# A nanobody against an Oceanibaculum DUF3168 protein

A proline, set in a helix among alanines and a leucine, is the landmark of this site on a DUF3168 domain-containing protein from Oceanibaculum. All structures and binding outcomes here are computational predictions; none comes from an assay.

Target: MEQALAAWLLAQLPVAAILGARLYPLVLPQEGQLPAATYQRIGADIEYDLDGPAGLERPLVQIDCWGSSFADARGLAGAIRDALHGYAGPMGDVTVQRIIIEREADEYEAETQLYRCGADYRISVST

Starting nanobody: QVQLQQSGGGLVQAGGSLRLSCAASGRTSSIYASGWFRQAPGKEREFVGGIIFSSGTITYADSVRGRFTISRDDAKATVYLQMNSLKPEDTAVYYCATNVRTPRGRISPENQIWGQGTQVTVSS

Modelled complex:
């Protein structure tokens, strides 16, 4: 799922025009260019109906957008949100039914001197 | 509706240059962003470079930075990709893409329009 999401985002021109290819699993590379984004799966619920598993999964994916300024991090986060918000359709080998933003948080990380604009996306997919 | 027509491309020796064009027609005032992707045989389509019209921000993939330049002619609704110092690794089908603004501001596959593709072949 996460790999399909990453490939899908990189094919969205408004995202790619800000991000380039700088979308990484889990952690940023050292001395990489900014703005950049990281993604990680932080949970998943298997959807059950009254008769058992419904073939629906609801992974929770955290996407953090990093920038040397708040405007850069927020601009990237906004483009990603605009691409994902309300999307339903194919995404790699799965079909996305619904995307809900469950959490958004902005932070300045003094140790790295980077701004982080993060969001948790609940992505309902049928397999 | 927006339609895209690509032109340019062809065969060139390594170190050479080509310019690709992507002309938009229809409701071109709704265009928010334009850019280029490429796909080599057996590889995934990859972003090459793009422009966000509202900010004027231009971004390039690291593999083409410093060699490729995006420009636009707003009167012709055309975006250009100037490709210099071409390498055999640049051989691919190049697709222009355009994203259009909707009343809801939503990004979706139907709001991203693709050109027909242009073959670029760089011989060593």
């Amino acid at each position: 799922m996460e790999q399909a999401l990453a490939a899908w985002l990189l094919a969205q021109l408004p995202v790619a025009a800000i991000l380039g290819a700088r979308l990484y699993p889990l952690v940023l590379p050292q001395e990489g260019q900014l703005p950049a984004a990281t993604y990680q799966r932080i949970g998943a619920d298997i959807e059950y109906d009254l008769d058992g598993p419904a073939g629906l999964e609801r992974p929770l994916v955290q996407i953090d957008c990093w920038g040397s300024s708040f405007a850069d991090a927020r601009g990237l986060a906004g483009a990603i949100r605009d691409a994902l918000h309300g999307y339903a359709g194919p995404m790699g080998d799965v079909t996305v039914q619904r995307i809900i933003i469950e959490r958004e948080a902005d932070e300045y990380e003094a140790e790295t001197q980077l701004y982080r604009c993060g969001a948790d996306y609940r992505i309902s997919v049928s397999t | 509706q927006v339609q895209l027509q690509q032109s340019g491309g062809g065969l060139v020796q390594a170190g050479g240059s080509l310019r690709l064009s992507c002309a938009a027609s229809g409701r071109t005032s709704s265009i928010y962003a334009s850019g280029w992707f490429r796909q080599a045989p057996g590889k995934e389509r990859e972003f090459v470079g793009g422009i966000i019209f509202s900010s004027g921000t231009i971004t390039y993939a690291d593999s083409v930075r410093g060699r490729f330049t995006i420009s636009r002619d707003d009167a012709k609704a055309t975006v250009y990709l100037q490709m210099n110092s071409l390498k055999p690794e640049d051989t691919a089908v190049y697709y222009c893409a355009t994203n259009v603004r909707t009343p809801r501001g939503r990004i979706s596959p139907e709001n991203q329009i693709w050109g027909q593709g242009t073959q670029v072949t760089v011989s060593s």

Numbering runs sequentially along each chain. Each mutant is made from, and compared with, the working design, meaning the best so far.

## T59Y and Q112S

How would you characterise the impact of T59Y with Q112S on the bound state? It is predicted to be greatly destabilised. The binder's Thr59 (CDR2) hydrogen-bonds to the backbone of target Ala17, and its Gln112 (CDR3) to that of Ala11 and Leu13. The mutant cannot be placed reliably. Tyrosine may be too bulky or serine too short, but their effects cannot be separated.

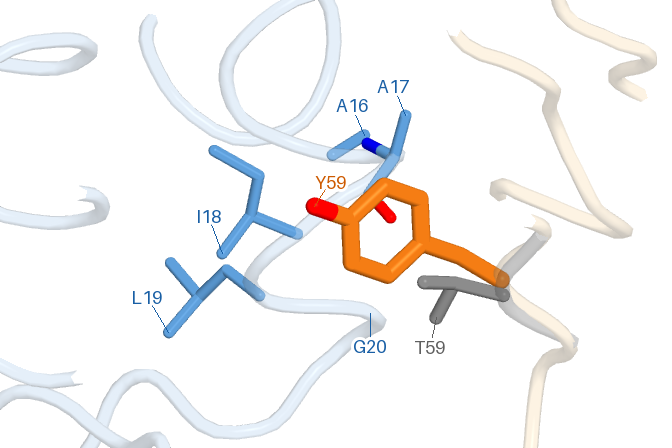
T59Y near target Ala17, overlaid on the earlier pose, with the old side chain gray, the new orange and target residues blue. Here and below, any dashes link polar atoms that lie close in one sampled model; the text counts only contacts that most of the models share.

## S34L and I107Y

If we swap in S34L and I107Y, does the binder hold on any differently? Yes, it is predicted to lose hold. Its Ser34 (CDR1) grazes target Leu13, while Ile107 (CDR3) rests against target Pro14. Both replacements add bulk, but with no trustworthy pose, neither can be singled out.

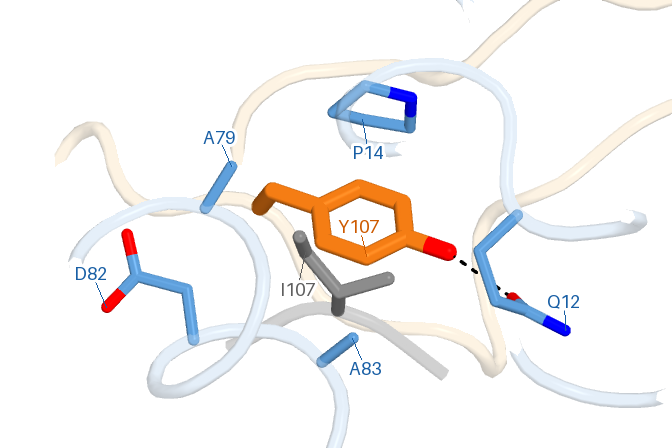
I107Y with target Pro14, Ala79, Asp82 and Ala83.

## I107F

Is I107F likely to gain or lose affinity? It is predicted to gain. Phenylalanine keeps the contact with target Pro14 and also reaches Ala79, Asp82 and Ala83. Its broad ring apparently bridges helical surfaces that isoleucine cannot span. This mutant becomes the working design.

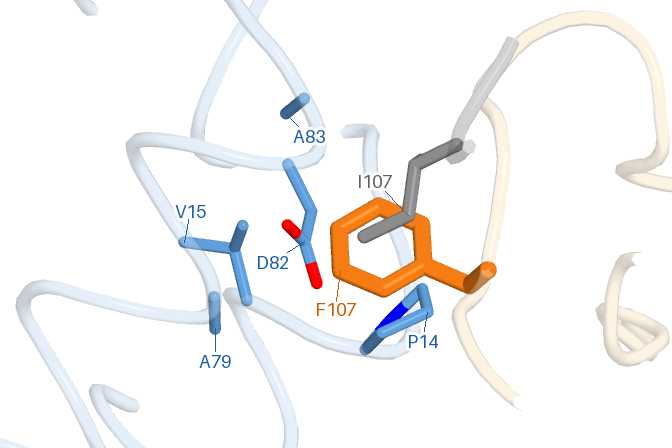
I107F amid target Pro14, Ala79, Asp82 and Ala83, with the old binder overlaid on the new pose.

## N99H

True or false: N99H would cost the binder some binding. False; predicted binding is about the same. Histidine at this CDR3 position meets target Pro14 just as asparagine does, while binder Pro109 loses touch with target Ala83. The ring offers no evident advantage, and Asn99 stays.

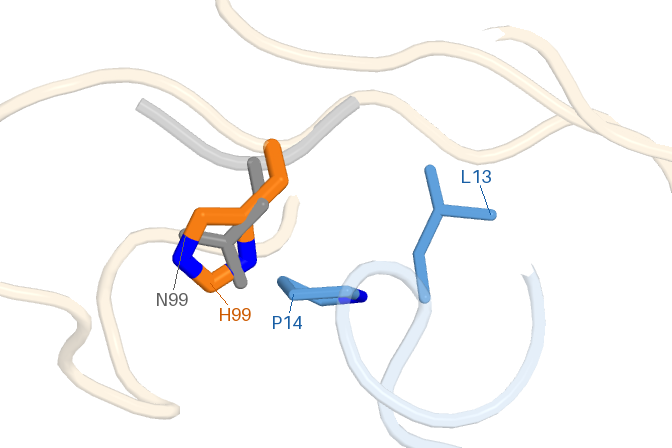
N99H beside target Leu13 and Pro14.

## G50L

Does G50L reduce binding? Yes, predicted binding falls sharply. The binder's Gly50 (CDR2) only brushes target Leu13, and with leucine no dependable pose emerges. The absence of a side chain probably leaves room for the target helix to approach.

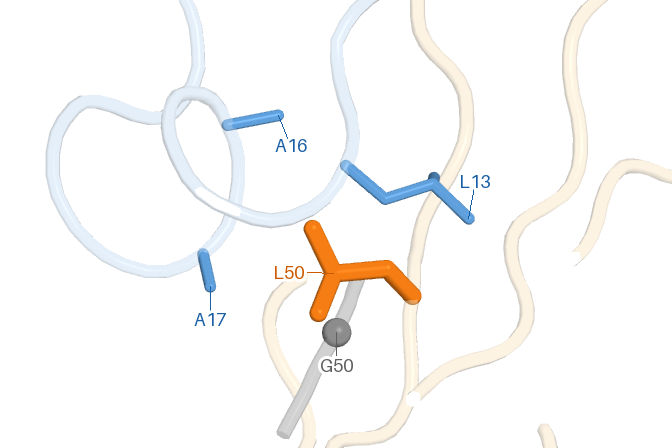
G50L near target Leu13, Ala16 and Ala17.

## F107V

If F107V were made, would binding suffer? Yes, it is expected to. Valine only skims target Pro14 and gives up Ala79, Asp82 and Ala83. As with isoleucine, a smaller, branched side chain seems to lack the reach, so Phe107 remains.

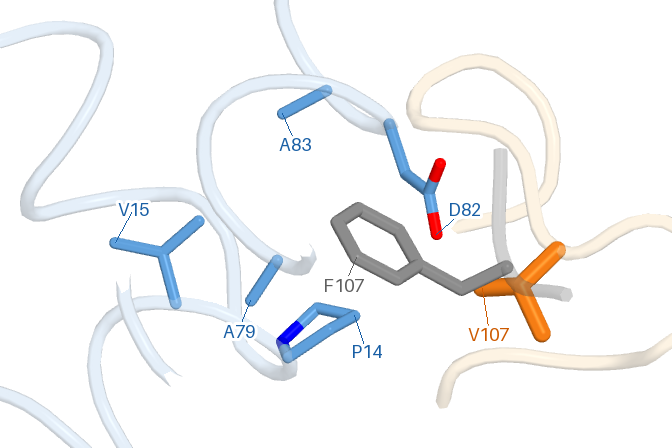
F107V with target Pro14, Ala79, Asp82 and Ala83.

## N99H and G105S

What do N99H and G105S together do to the bound state? They are predicted to stabilise it. The binder's His99 still meets target Pro14, and position 105 (CDR3) makes no lasting contact with either side chain. Binder Ile52 gains target Ile18, while Pro109 loses Ala83.

Since N99H alone is neutral, serine seems to matter, perhaps by restricting the loop, though it may need the histidine. Both replacements join the working design.

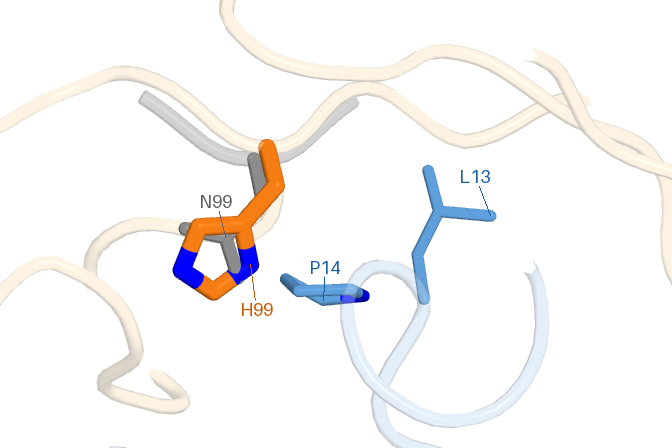
N99H, in the double mutant, beside target Leu13 and Pro14.

## Y32L

With Y32L swapped in, does the binder hold on any differently? Yes, its predicted hold weakens. Its Tyr32 (CDR1) lies against target Pro14, a contact leucine fails to keep. The pose shifts: despite new contacts with target Ala16 and Gln12, binder Phe107 leaves Pro14, Ile52 leaves Ile18, and Arg65 loses its hydrogen bond to Gln33. Aromatic rings sit well against proline, which may be why tyrosine fares better.

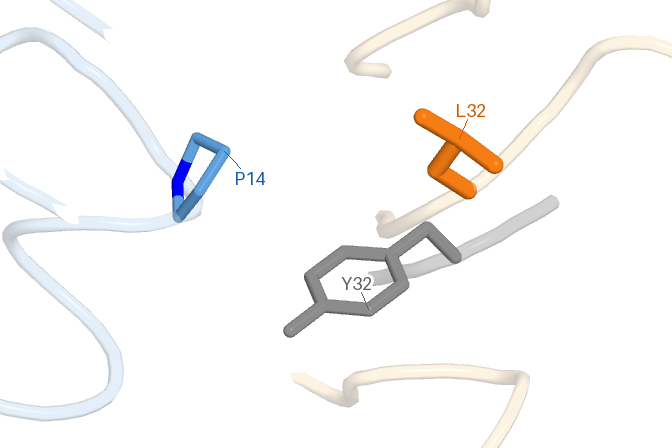
Y32L next to target Pro14.

## T57R

Is T57R likely to gain or lose affinity? A gain is predicted. The binder's Thr57 (CDR2) hardly reaches target Ala17, whereas arginine lies along Ile18 and forms a salt bridge with Asp72. A long hydrocarbon stem with a positive tip suits a nonpolar patch bordered by an acid. Arg57 is carried forward.

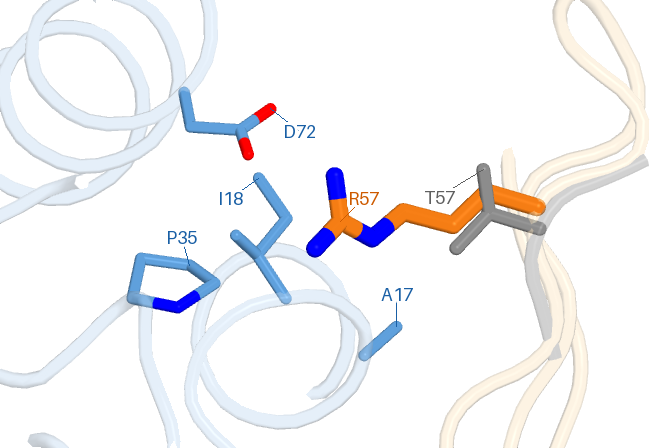
T57R with target Ala17, Ile18 and Asp72.

## Q112F

True or false: Q112F would cost the binder some binding. True, and the predicted loss is large. The amide of binder Gln112 hydrogen-bonds to the backbone of target Ala11 and Leu13. Phenylalanine cannot do that and is bulkier, which plausibly explains why no convincing pose is found.

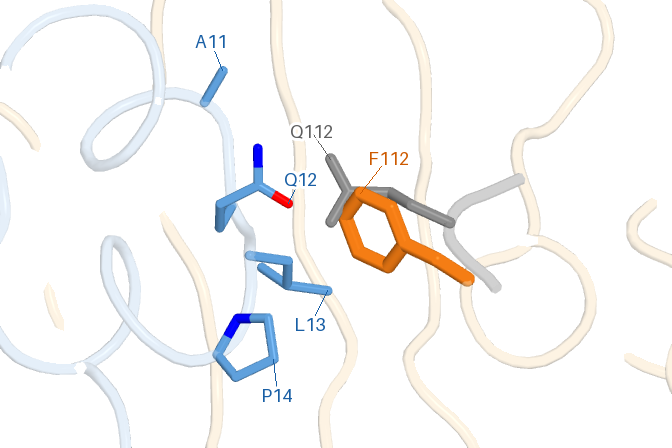
Q112F near target Ala11, Gln12 and Leu13.

## T59V

Does T59V reduce binding? Yes, heavily, according to the prediction. Valine has nearly threonine's shape and still touches target Ala17, but the hydrogen bond is gone. Binder Arg57 also loses Asp72, and Ile52 loses Ile18. New contacts with target Ala11 and Ala16 do not compensate, nor does relief of a like-charge pairing between binder Arg65 and target Arg22. The hydroxyl seems to anchor CDR2.

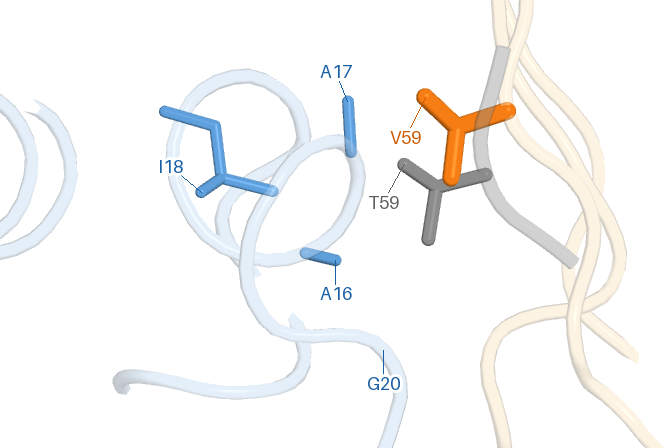
T59V beside target Ala16, Ala17 and Ile18.

## A33V

If A33V were made, would binding suffer? No, it is expected to hold steady. Valine at this CDR1 position adds target Pro14 to the existing Leu13 contact, but binder Phe107 loses Ala79 and its backbone hydrogen bond with Asp82. The changes may cancel, and the working design keeps Ala33.

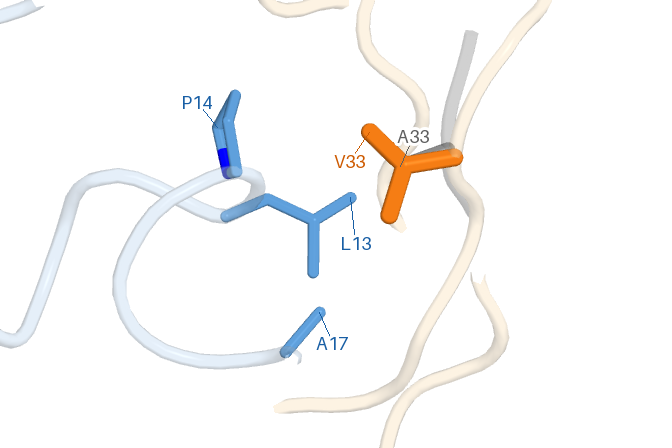
A33V against target Leu13 and Pro14.

## T98I and R106G

How do T98I and R106G affect the bound state? It is predicted to be strongly destabilised. In CDR3, position 98 grazes target Leu13 with either side chain. Glycine gives up the light contacts of binder Arg106 with target Asp82 and His85, and neighbouring Phe107 loses its backbone bond to Asp82. A looser loop is one explanation, but either replacement could be responsible.

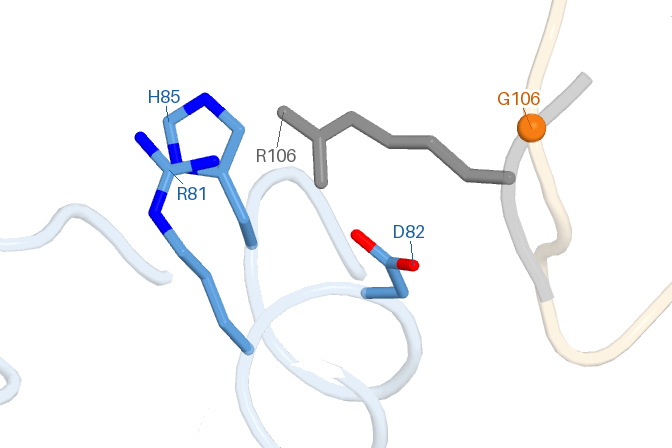
R106G near target Arg81, Asp82 and His85.

## F53W and R106Y

If we swap in F53W and R106Y, does the binder's hold change? Yes, it is predicted to be far weaker. Neither ring at binder position 53 (CDR2) engages the target steadily. Tyr106 keeps only a faint contact with target Asp82, and binder Ile52 loses Ile18. These small changes do not explain so large a drop or show which replacement causes it.

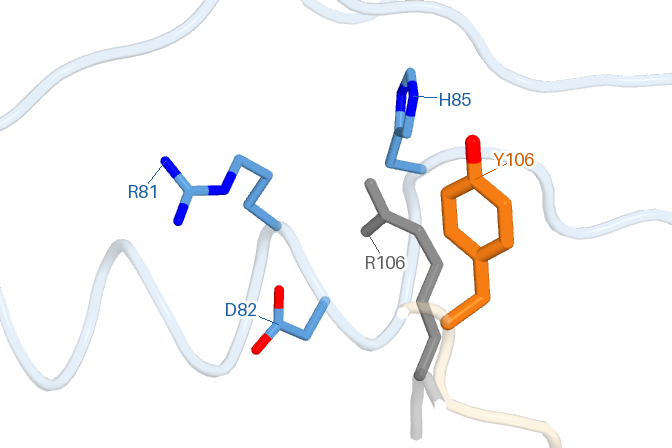
R106Y, in the double mutant, near target Asp82 and His85.

## T59A

Is T59A likely to gain or lose affinity? It is predicted to lose a great deal. Alanine still touches target Ala17 without hydrogen-bonding to it, and binder Phe107 loses Ala83 and its backbone bond to Asp82. Valine and alanine differ in size yet both fare badly, pointing to the missing hydroxyl.

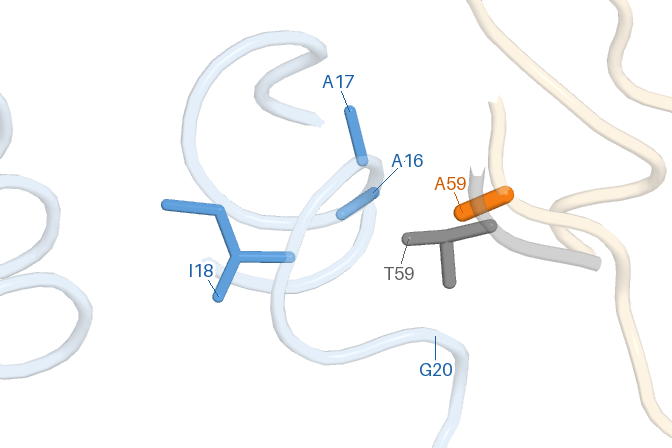
T59A beside target Ala16, Ala17 and Ile18.

## R106Y

True or false: R106Y alone would cost the binder some binding. True; predicted binding drops steeply. Tyrosine makes no stable target contact, binder Arg57 loses its salt bridge with Asp72, and Phe107 loses Ala79. Arg106 may matter through its charge near target Asp82, or by shaping the loop. This replacement could by itself account for the decline seen alongside F53W.

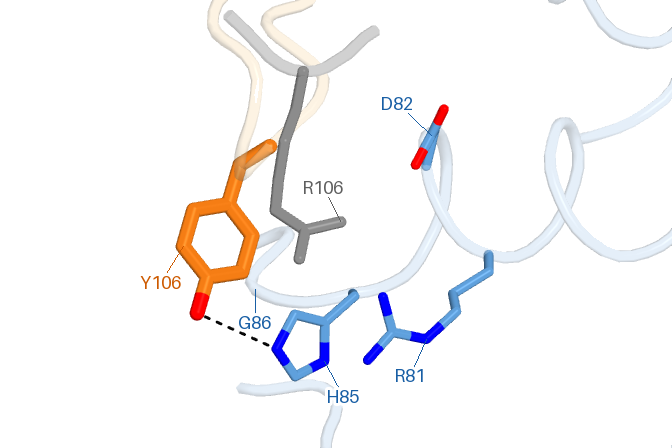
R106Y near target Arg81, Asp82 and His85.

## The resulting design

The best design carries T57R, N99H, G105S and I107F. It is predicted to bind far better than the starting nanobody, with moderate confidence in the modelled interface.

Final sequence: QVQLQQSGGGLVQAGGSLRLSCAASGRTSSIYASGWFRQAPGKEREFVGGIIFSSGRITYADSVRGRFTISRDDAKATVYLQMNSLKPEDTAVYYCATHVRTPRSRFSPENQIWGQGTQVTVSS

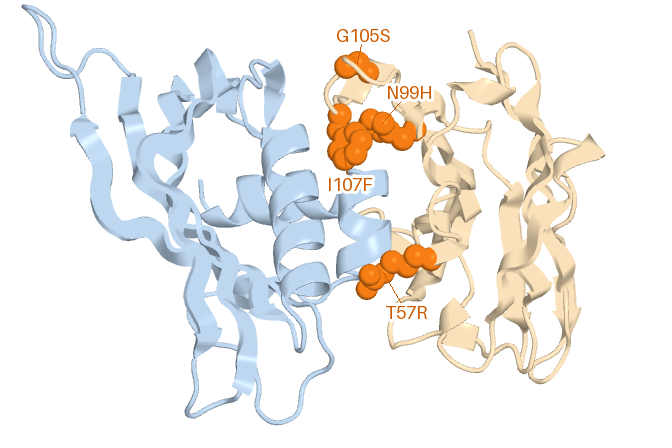
The final complex, with the target pale blue, the binder pale orange and the side chains that differ from the start as orange spheres.

## What this target wants

The predictions favor a largely nonpolar surface around target Leu13, Pro14 and Ala17. On the binder, aromatic Tyr32 meets Pro14, and Phe107 bridges from Pro14 to Ala79, Asp82 and Ala83. Framework Phe37 and Phe47 also lie along the site, though neither is varied here.

Polar side chains appear to fix the position: the Thr59 hydroxyl and Gln112 amide bond to the target's backbone, and Arg57 reaches across Ile18 to Asp72. Binder Arg101 pairs with target Asp82 in the final model. Arg106 is favored despite its slight contacts, and His99 with Ser105 helps as a pair, while position 33 accepts alanine or valine.

The predictions argue against bulk at Gly50, smaller aliphatic side chains at 32 or 107, giving up the hydrogen bonds at 59 or 112, and trading Arg106 for tyrosine.